# Designing a minibinder for a CBS domain-containing protein

The target is a CBS domain-containing protein from Pseudomonadota, possibly just one domain of it.

Target sequence: MNTNLDRVMTANPACCTGDTPLRDVARMMVENDCGEIPVVDSRDSGRPVGVVTDRDIAVRMVAEGRDTASACASDCMSSPVTTVQNTASLADCAQAMEQNQIRRVVVVDDRGAVCGIVSQADIALAGHDRTTGEVVQQVSRPTAH

Starting binder: MEDLFDILRRYPDLSPSTVRRLLDEYYAEYGAEYLRRALRRLERERNAYRYRRYIRRIRRALA

Structure prediction before any mutation:
């Protein structure tokens, strides 16, 4: 039986290393339609050492007028990274997010390598029973229920 | 099922894989025109930039 985490998380997310130029990290975000890229210590190990978010780039680099042309992921990443095992429950993930005041956690396999990423919103949606909600109204006003 | 627009407004930070699965589900149940209506509603939001990744995904799904 697959875990609820397997069904909810983004498997095998795009990752970078600490020396990845920040411009390339931003390109990865565009290409993958995401706002976060895990940073691993090496491509061989896949062990997470941090996460770069689009907010990190905006706040830590651009808003402060820092030189983005020579910056790498390690210059603006958040660390240490909060992780959960791929066997963790959704509740374990939510607890880790609450305890660390973060909206995402990196999922690692039994080798400690990044295998997924999951957001608070993903977990919240998973607990949201959409099948008992209102019938979809295709031509009426927005449902505010 | 609950209206797709309301779901996307409630959860503005869904991961790309979650959005893809959600769009596949709603497309299969309600078809392309339903997705077009949801897209237009997101584009009309006062802060449509907040949903830019959803908008891009829906456009891609409809292309």
């Amino acid at each position: 039986m697959n875990t609820n985490l397997d069904r909810v998380m983004t498997a095998n997310p795009a990752c970078c290393t600490g020396d990845t130029p920040l411009r390339d990290v931003a390109r990865m975000m565009v290409e993958n339609d995401c706002g976060e890229i895990p940073v691993v210590d090496s491509r061989d190990s896949g062990r997470p050492v941090g996460v770069v978010t689009d907010r990190d780039i905006a706040v830590r680099m651009v808003a402060e007028g820092r030189d983005t042309a020579s910056a790498c992921a390690s210059d603006c990443m958040s660390s240490p990274v909060t992780t959960v095992q791929n066997t963790a429950s959704l509740a374990d993930c939510a607890q880790a997010m609450e305890q660390n005041q973060i909206r995402r956690v990196v999922v690692v396999d039994d080798r400690g390598a990044v295998c997924g990423i999951v957001s608070q919103a993903d977990i919240a949606l998973a607990g949201h029973d959409r099948t008992t909600g209102e019938v979809v109204q295709q031509v009426s006003r927005p449902t505010a229920h | 099922m609950e209206d797709l627009f309301d779901i996307l407004r409630r959860y503005p930070d869904l991961s790309p894989s979650t959005v893809r699965r959600l769009l596949d589900e709603y497309y299969a149940e309600y078809g392309a025109e339903y997705l077009r209506r949801a897209l237009r509603r997101l584009e009309r939001e006062r802060n449509a930039y907040r949903y830019r990744r959803y908008i891009r995904r829906i456009r891609r799904a409809l292309a």

All structures and binding outcomes here are computed predictions, with no measurements behind them.

## The N-terminus and helix 2

Binder E2 hydrogen-bonds to target H128 and lies against target R130, pairing with it backbone to backbone. Binder E33, in helix 3, has no lasting contact. Does E2P+E33A improve binding to the target?

Prediction: No, it makes binding worse, and the mutant cannot be placed reliably on the target. Proline lacks both glutamate's carboxylate and a backbone NH, which may undo those bonds, but neither swap is tested alone. The starting binder remains the working design.

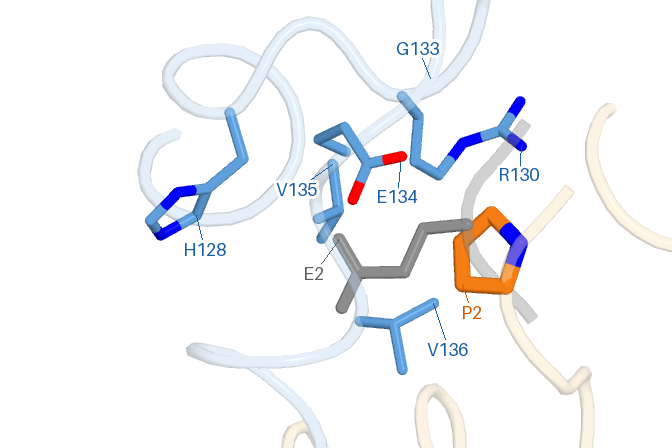
E2P near target H128 and R130, with the old side chain in gray, the new one in orange and target residues in blue. Dashes in these pictures mark polar contacts in a single prediction; the text goes by what most predictions agree on, which may be fewer bonds.

Binder S17, early in helix 2, touches and hydrogen-bonds to target T10. Weaker or stronger: the binder with S17G?

Prediction: Much stronger. G17 bonds to target T10 through its backbone, and binder T18, R21 and R60 gain hydrogen bonds to the backbones of target V8, M9 and E31, respectively. Some packing by binder E2 and P16 is lost. Removing the side chain probably lets helix 2 sit closer to the target. This mutant becomes the working design.

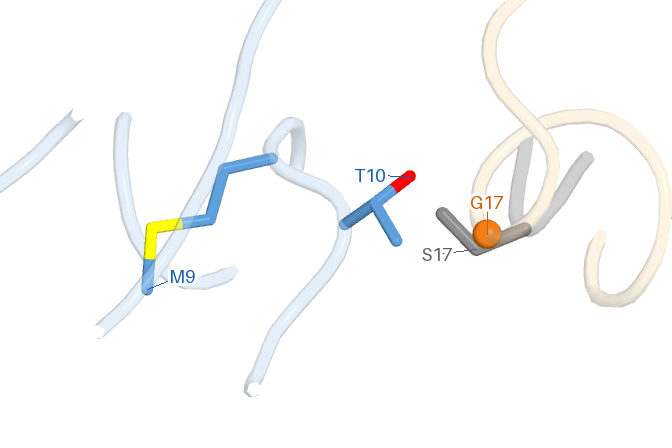
S17G beside target M9 and T10.

Farther along helix 2, neither L22 nor E25 holds a steady target contact in this design. Would L22W+E25R hurt the binder's grip on the target?

Prediction: Yes, it would weaken binding. W22 rests against target L125 and D129, while R25 only grazes target V135 and V136. The added packing apparently fails to offset a cost from the bulkier ring, the reversed charge or both. The pair is dropped.

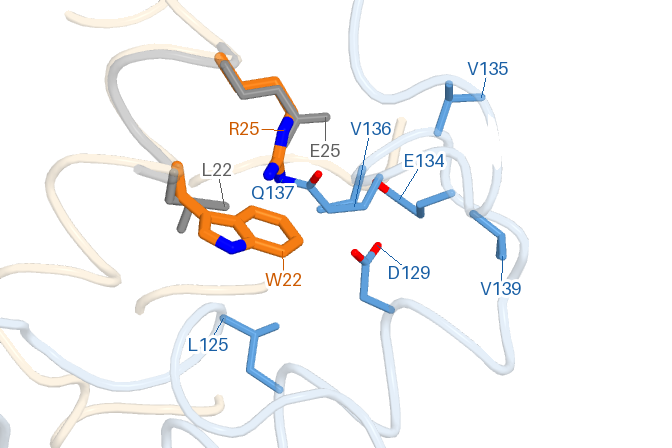
L22W+E25R with target L125, D129, V135 and V136.

Binder E25 again starts without a steady partner. Does E25R alone improve binding?

Prediction: No, it makes binding worse. R25 finds no stable contact, and the binder shifts on the target. E25 forms a salt bridge with target R130 in the starting complex, so a positive charge here may be repelled. E25 stays.

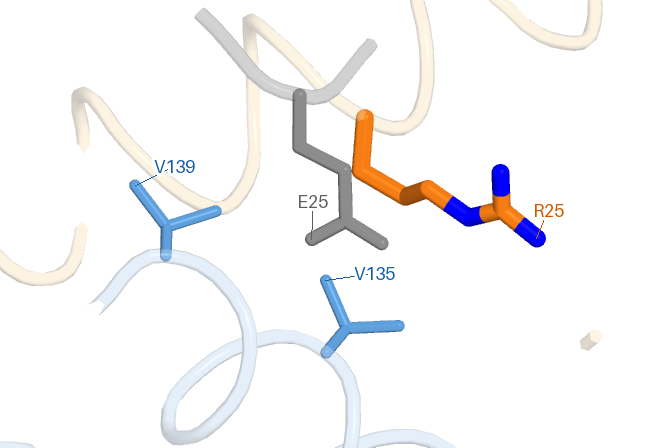
E25R with target V135 and V139.

## Helix 4, helix 1 and nearby loops

Binder P12, in the loop after helix 1, makes no consistent target contact, and binder R57, in helix 4, just brushes target D33. Weaker or stronger: the binder with P12G+R57Q?

Prediction: Stronger. Q57 packs against target D33, as binder P16 now does again, while G12 has no regular partner. Glycine may relax the loop, or the shorter glutamine may fit better among the arginines of helix 4; their shares cannot be separated. Both swaps join S17G in the working design.

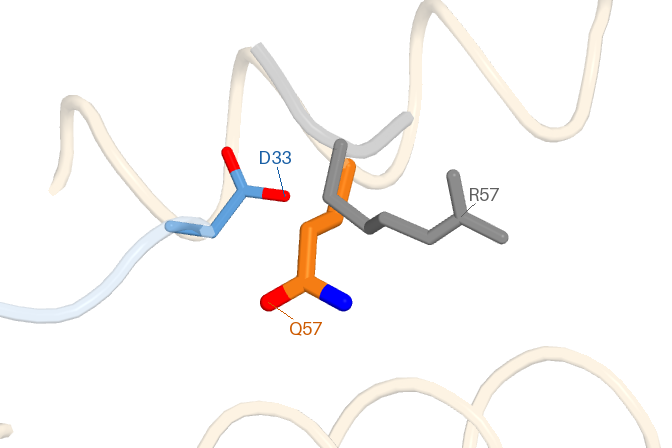
R57Q beside target D33.

Binder M1 lightly touches target R130, G133 and E134, and binder R10, in helix 1, hydrogen-bonds to target H128. Would M1P+R10K hurt the binder's grip?

Prediction: Yes, it would weaken binding. P1 only skims target R130, K10 hardly reaches target H128, and binder R56 loses a bond to the backbone of target V30. Lysine may be too short to replace arginine here, though the proline could also contribute. Neither swap is kept.

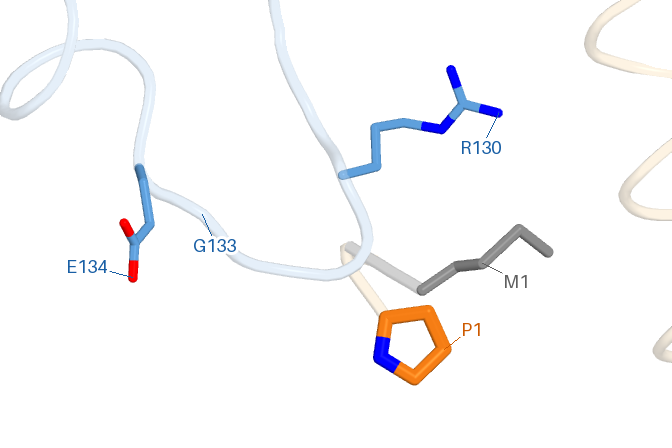
M1P with target R130, G133 and E134.

In the loop between helices 1 and 2, binder D13 forms a salt bridge with target R104 and a backbone hydrogen bond to target S119. Does D13K improve binding?

Prediction: No, it makes binding far worse, and no dependable bound arrangement emerges. The likely cause is that lysine turns attraction to target R104 into repulsion, with target R103 adding more positive charge nearby. D13 stays.

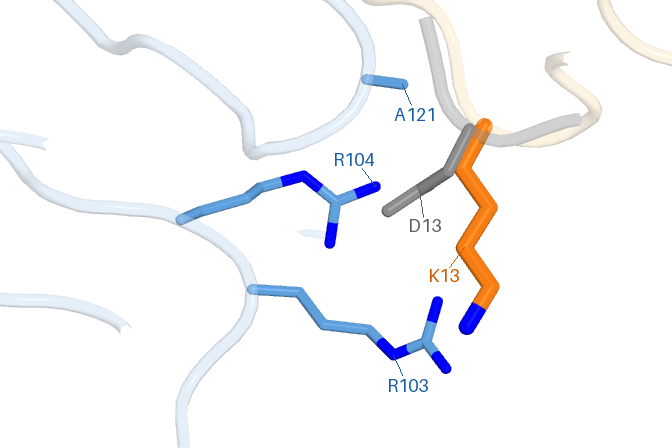
D13K laid onto the earlier design's pose, with target R103, R104 and A121.

Binder I7, in helix 1, leans on target R130. Weaker or stronger: the binder with I7L?

Prediction: Neither. L7 still touches target R130 and also reaches H128. The two side chains are equally large and similarly hydrophobic, so they probably do much the same job. The working design keeps I7.

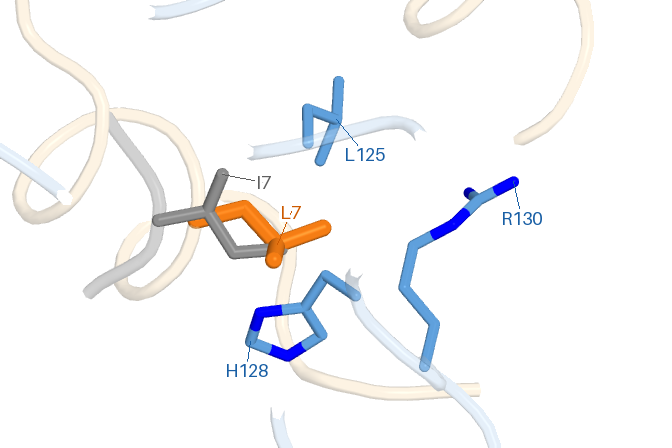
I7L among target L125, H128 and R130.

## Around target R7 to M9 and H128 to R130

From helix 2, binder R21 hydrogen-bonds to the backbone of target R7, V8 and M9. Would R21V hurt the binder's grip?

Prediction: Yes, it would weaken binding. V21 has no lasting contact. Arginine's long side chain can donate hydrogen bonds to exposed carbonyls where a target helix ends, and the loss probably reflects valine's lack of both reach and donors. R21 stays.

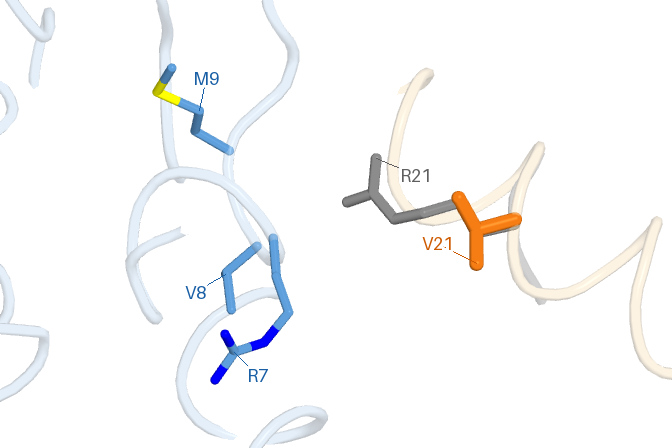
R21V opposite target R7, V8 and M9.

Binder D3, in the N-terminal loop, makes only glancing contact with target V135. Does D3P improve binding?

Prediction: No, it is roughly neutral. P3 has no steady partner. Elsewhere, binder I7 gains packing against target L125, and binder R56 loses its bond to the backbone of target V30. Position 3 seems too peripheral to matter much, and the swap is not carried forward.

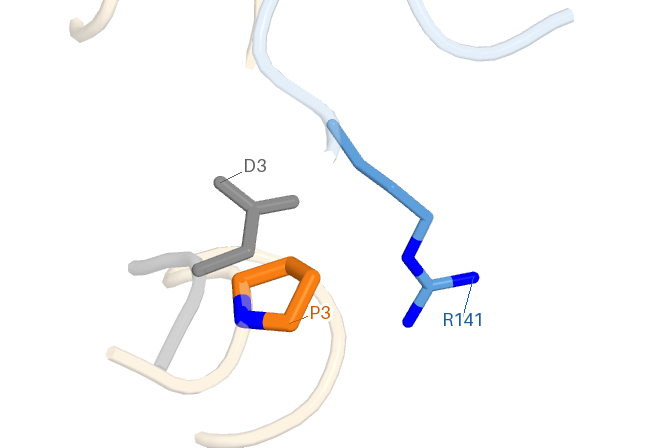
D3P with target R141.

Binder Y11, in the loop after helix 1, lies against target A124, L125 and H128 and hydrogen-bonds to that histidine. Binder R21 holds the target backbone from R7 to M9. Weaker or stronger: the binder with Y11W+R21L?

Prediction: Much weaker, with no trustworthy placement on the target. Leucine, like valine, cannot make arginine's hydrogen bonds. Tryptophan is larger than tyrosine and lacks its hydroxyl, which may add to the damage, but its own effect is unknown. Both swaps are dropped.

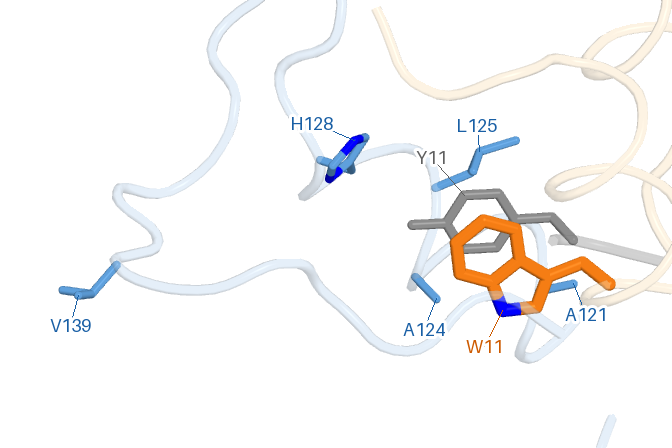
Y11W near target A121, A124, L125 and H128.

In the current working design, binder E25 forms a salt bridge with target R130. Would E25D hurt the binder's grip?

Prediction: Yes, it would weaken binding greatly. D25 holds no stable contact, binder I7 comes away from target R130, and binder Y11 loses its hydrogen bond to target H128. Aspartate keeps the charge but is one carbon shorter. Together with E25R, this suggests that the position needs both negative charge and reach. E25 stays.

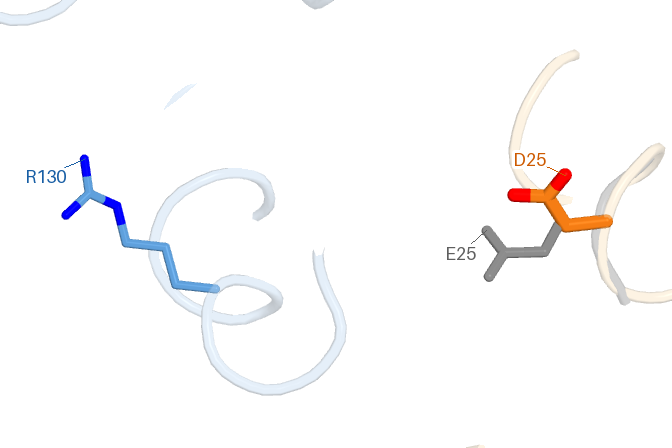
E25D with target R130.

## Helix 4 and the start of helix 2

Binder R53, in helix 4, packs against target D33 and C34, bonds to the C34 backbone and forms a salt bridge with target D54. Does R53E improve binding?

Prediction: No, it makes binding worse. E53 keeps that packing and bonds to the backbone of target G35, but puts a negative charge close to target D54. Several other contacts rearrange, although trading a salt bridge for repulsion is the likeliest cause. R53 stays.

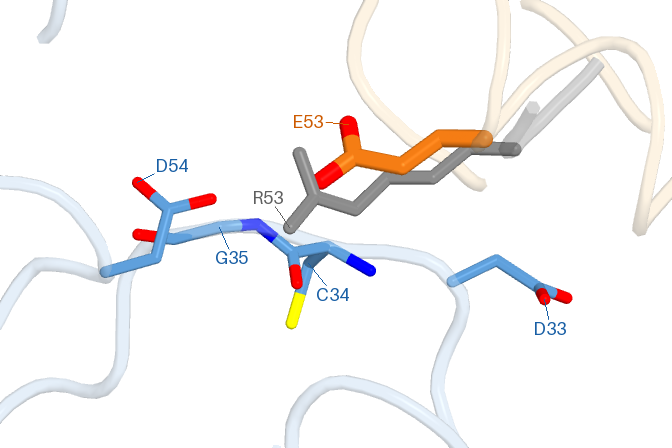
R53E with target D33, C34, G35 and D54.

Just before helix 2, binder S15 hydrogen-bonds to target D122 through both its side chain and its backbone. Weaker or stronger: the binder with S15N?

Prediction: Neither. N15 keeps those bonds, packs against target D122 and adds a bond to target R104, while binder I7 reaches target L125. The contacts do not explain why these additions bring no gain. The swap is set aside.

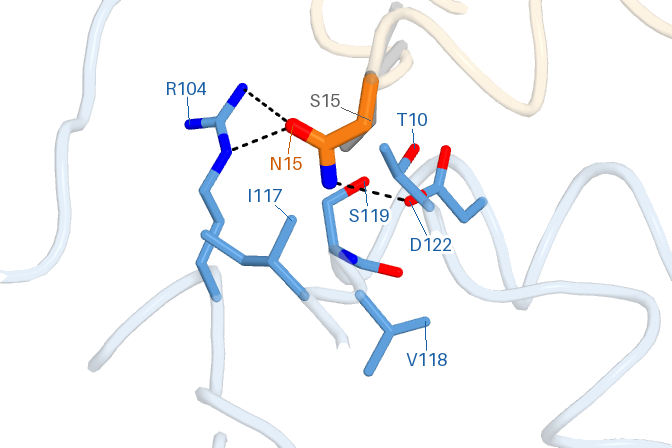
S15N among target T10, R104, S119 and D122.

Binder T18, in helix 2, hydrogen-bonds to target D122 and the backbone of target V8. Binder R53 engages target D33, C34 and D54. Would T18K+R53W hurt the binder's grip?

Prediction: Yes, it would weaken binding sharply. K18 lies against target D122 and L125, and W53 spreads over target M29, V30 and D33 to G35, but the old hydrogen bonds and salt bridge are gone. Binder Y11 also loses hold of target H128. Broader packing seems a poor substitute for these polar contacts, though neither swap can be blamed alone. Both are dropped.

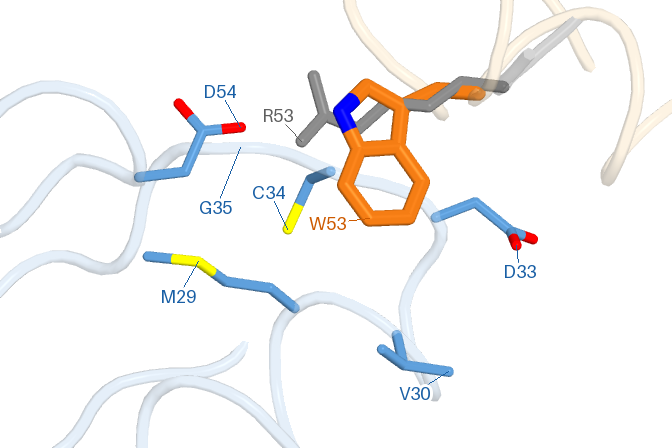
R53W with target M29, V30, D33, C34, G35 and D54.

Binder R10 hydrogen-bonds to target H128, and the backbone of binder G17 bonds to target T10. Does R10E+G17S improve binding?

Prediction: No, it makes binding far worse. E10 has no steady partner. S17 touches and bonds to target T10, but binder T18 and R21 lose their bonds to the backbones of target V8 and M9, respectively. Those bonds arrived with glycine, supporting the idea that serine props the helix away, although R10E may carry its own cost. The working design is unchanged.

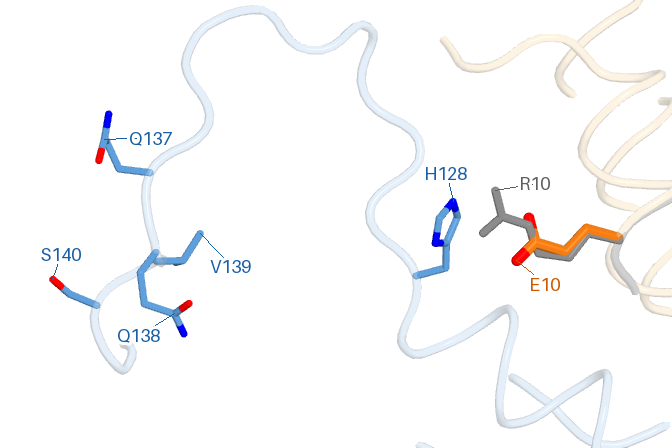
R10E with target H128 and Q137 to S140.

Binder S15 still holds target D122 through side-chain and backbone hydrogen bonds. Weaker or stronger: the binder with S15T?

Prediction: Stronger. T15 keeps those bonds, hydrogen-bonds to target T10 and packs against target S119 and D122, while binder P16 loses contact with target D33. Unlike asparagine, threonine retains serine's hydroxyl, and its extra methyl probably fills a small space and steadies that group. S15T joins the working design.

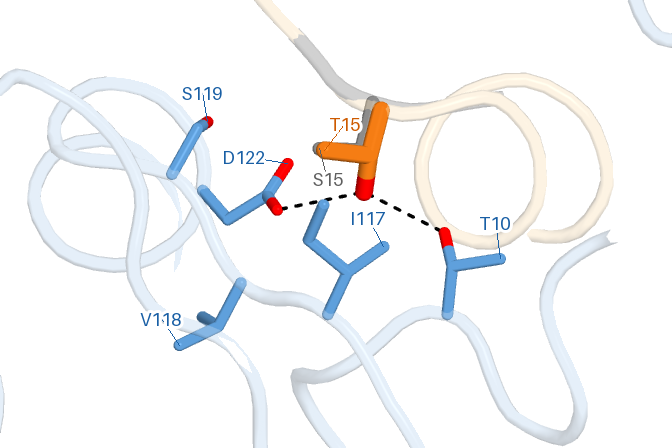
S15T among target T10, S119 and D122.

Binder T18 links the backbone of target V8 with target D122, and binder R52, in helix 4, forms a salt bridge with target D54. Would T18I+R52E hurt the binder's grip?

Prediction: Yes, it would weaken binding severely, leaving the binder's position on the target uncertain. Isoleucine lacks threonine's hydroxyl, and glutamate would face another negative charge at target D54. Either or both could be responsible, and neither is kept.

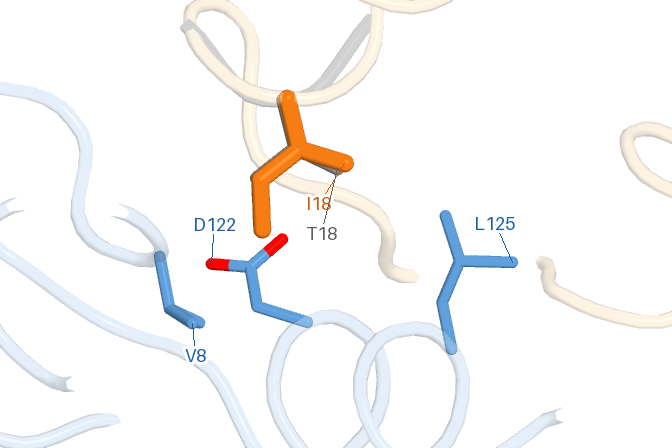
T18I laid onto the earlier design's pose, with target V8, D122 and L125.

## The whole interface

The best design overall carries P12G+S15T+S17G+R57Q. It is predicted to bind far better than the starting binder, and its interface is modelled with confidence.

Final binder: MEDLFDILRRYGDLTPGTVRRLLDEYYAEYGAEYLRRALRRLERERNAYRYRRYIRQIRRALA

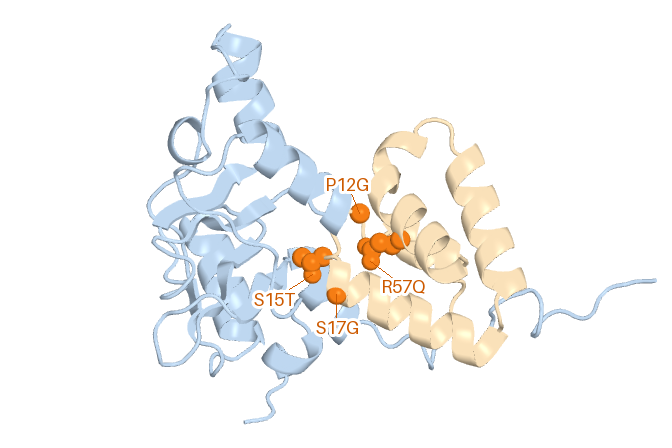
The whole final complex, with the target in pale blue, the binder in pale orange and the side chains that differ from the start as orange spheres.

The predictions favor a close, hydrogen-bonded fit around the start of binder helix 2. Glycine does much better than serine at 17, threonine does better than serine or asparagine at 15, and arginine at 21 reaches the target backbone from R7 to M9. A small hydroxyl-bearing residue also appears to suit position 18, although it is changed only alongside other swaps.

They also favor complementary charges: binder D13 opposite target R104, the full length of glutamate at 25 opposite target R130, and arginine at 53 opposite target D54. In the final model, binder R52 also pairs with target D54, and binder R56 and R60 with target D33. Binder Y11, L14 and L22 cover the nonpolar patch of target A121, A124 and L125, and either isoleucine or leucine serves at 7. Binder G12 and Q57 are supported only as a pair.

The predictions argue against reversing the charges at binder 13, 25 or 53, shortening the side chains at 21 or 25, and giving up well-placed hydrogen bonds for bulk. Extra contacts alone do not reliably improve predicted binding to this target.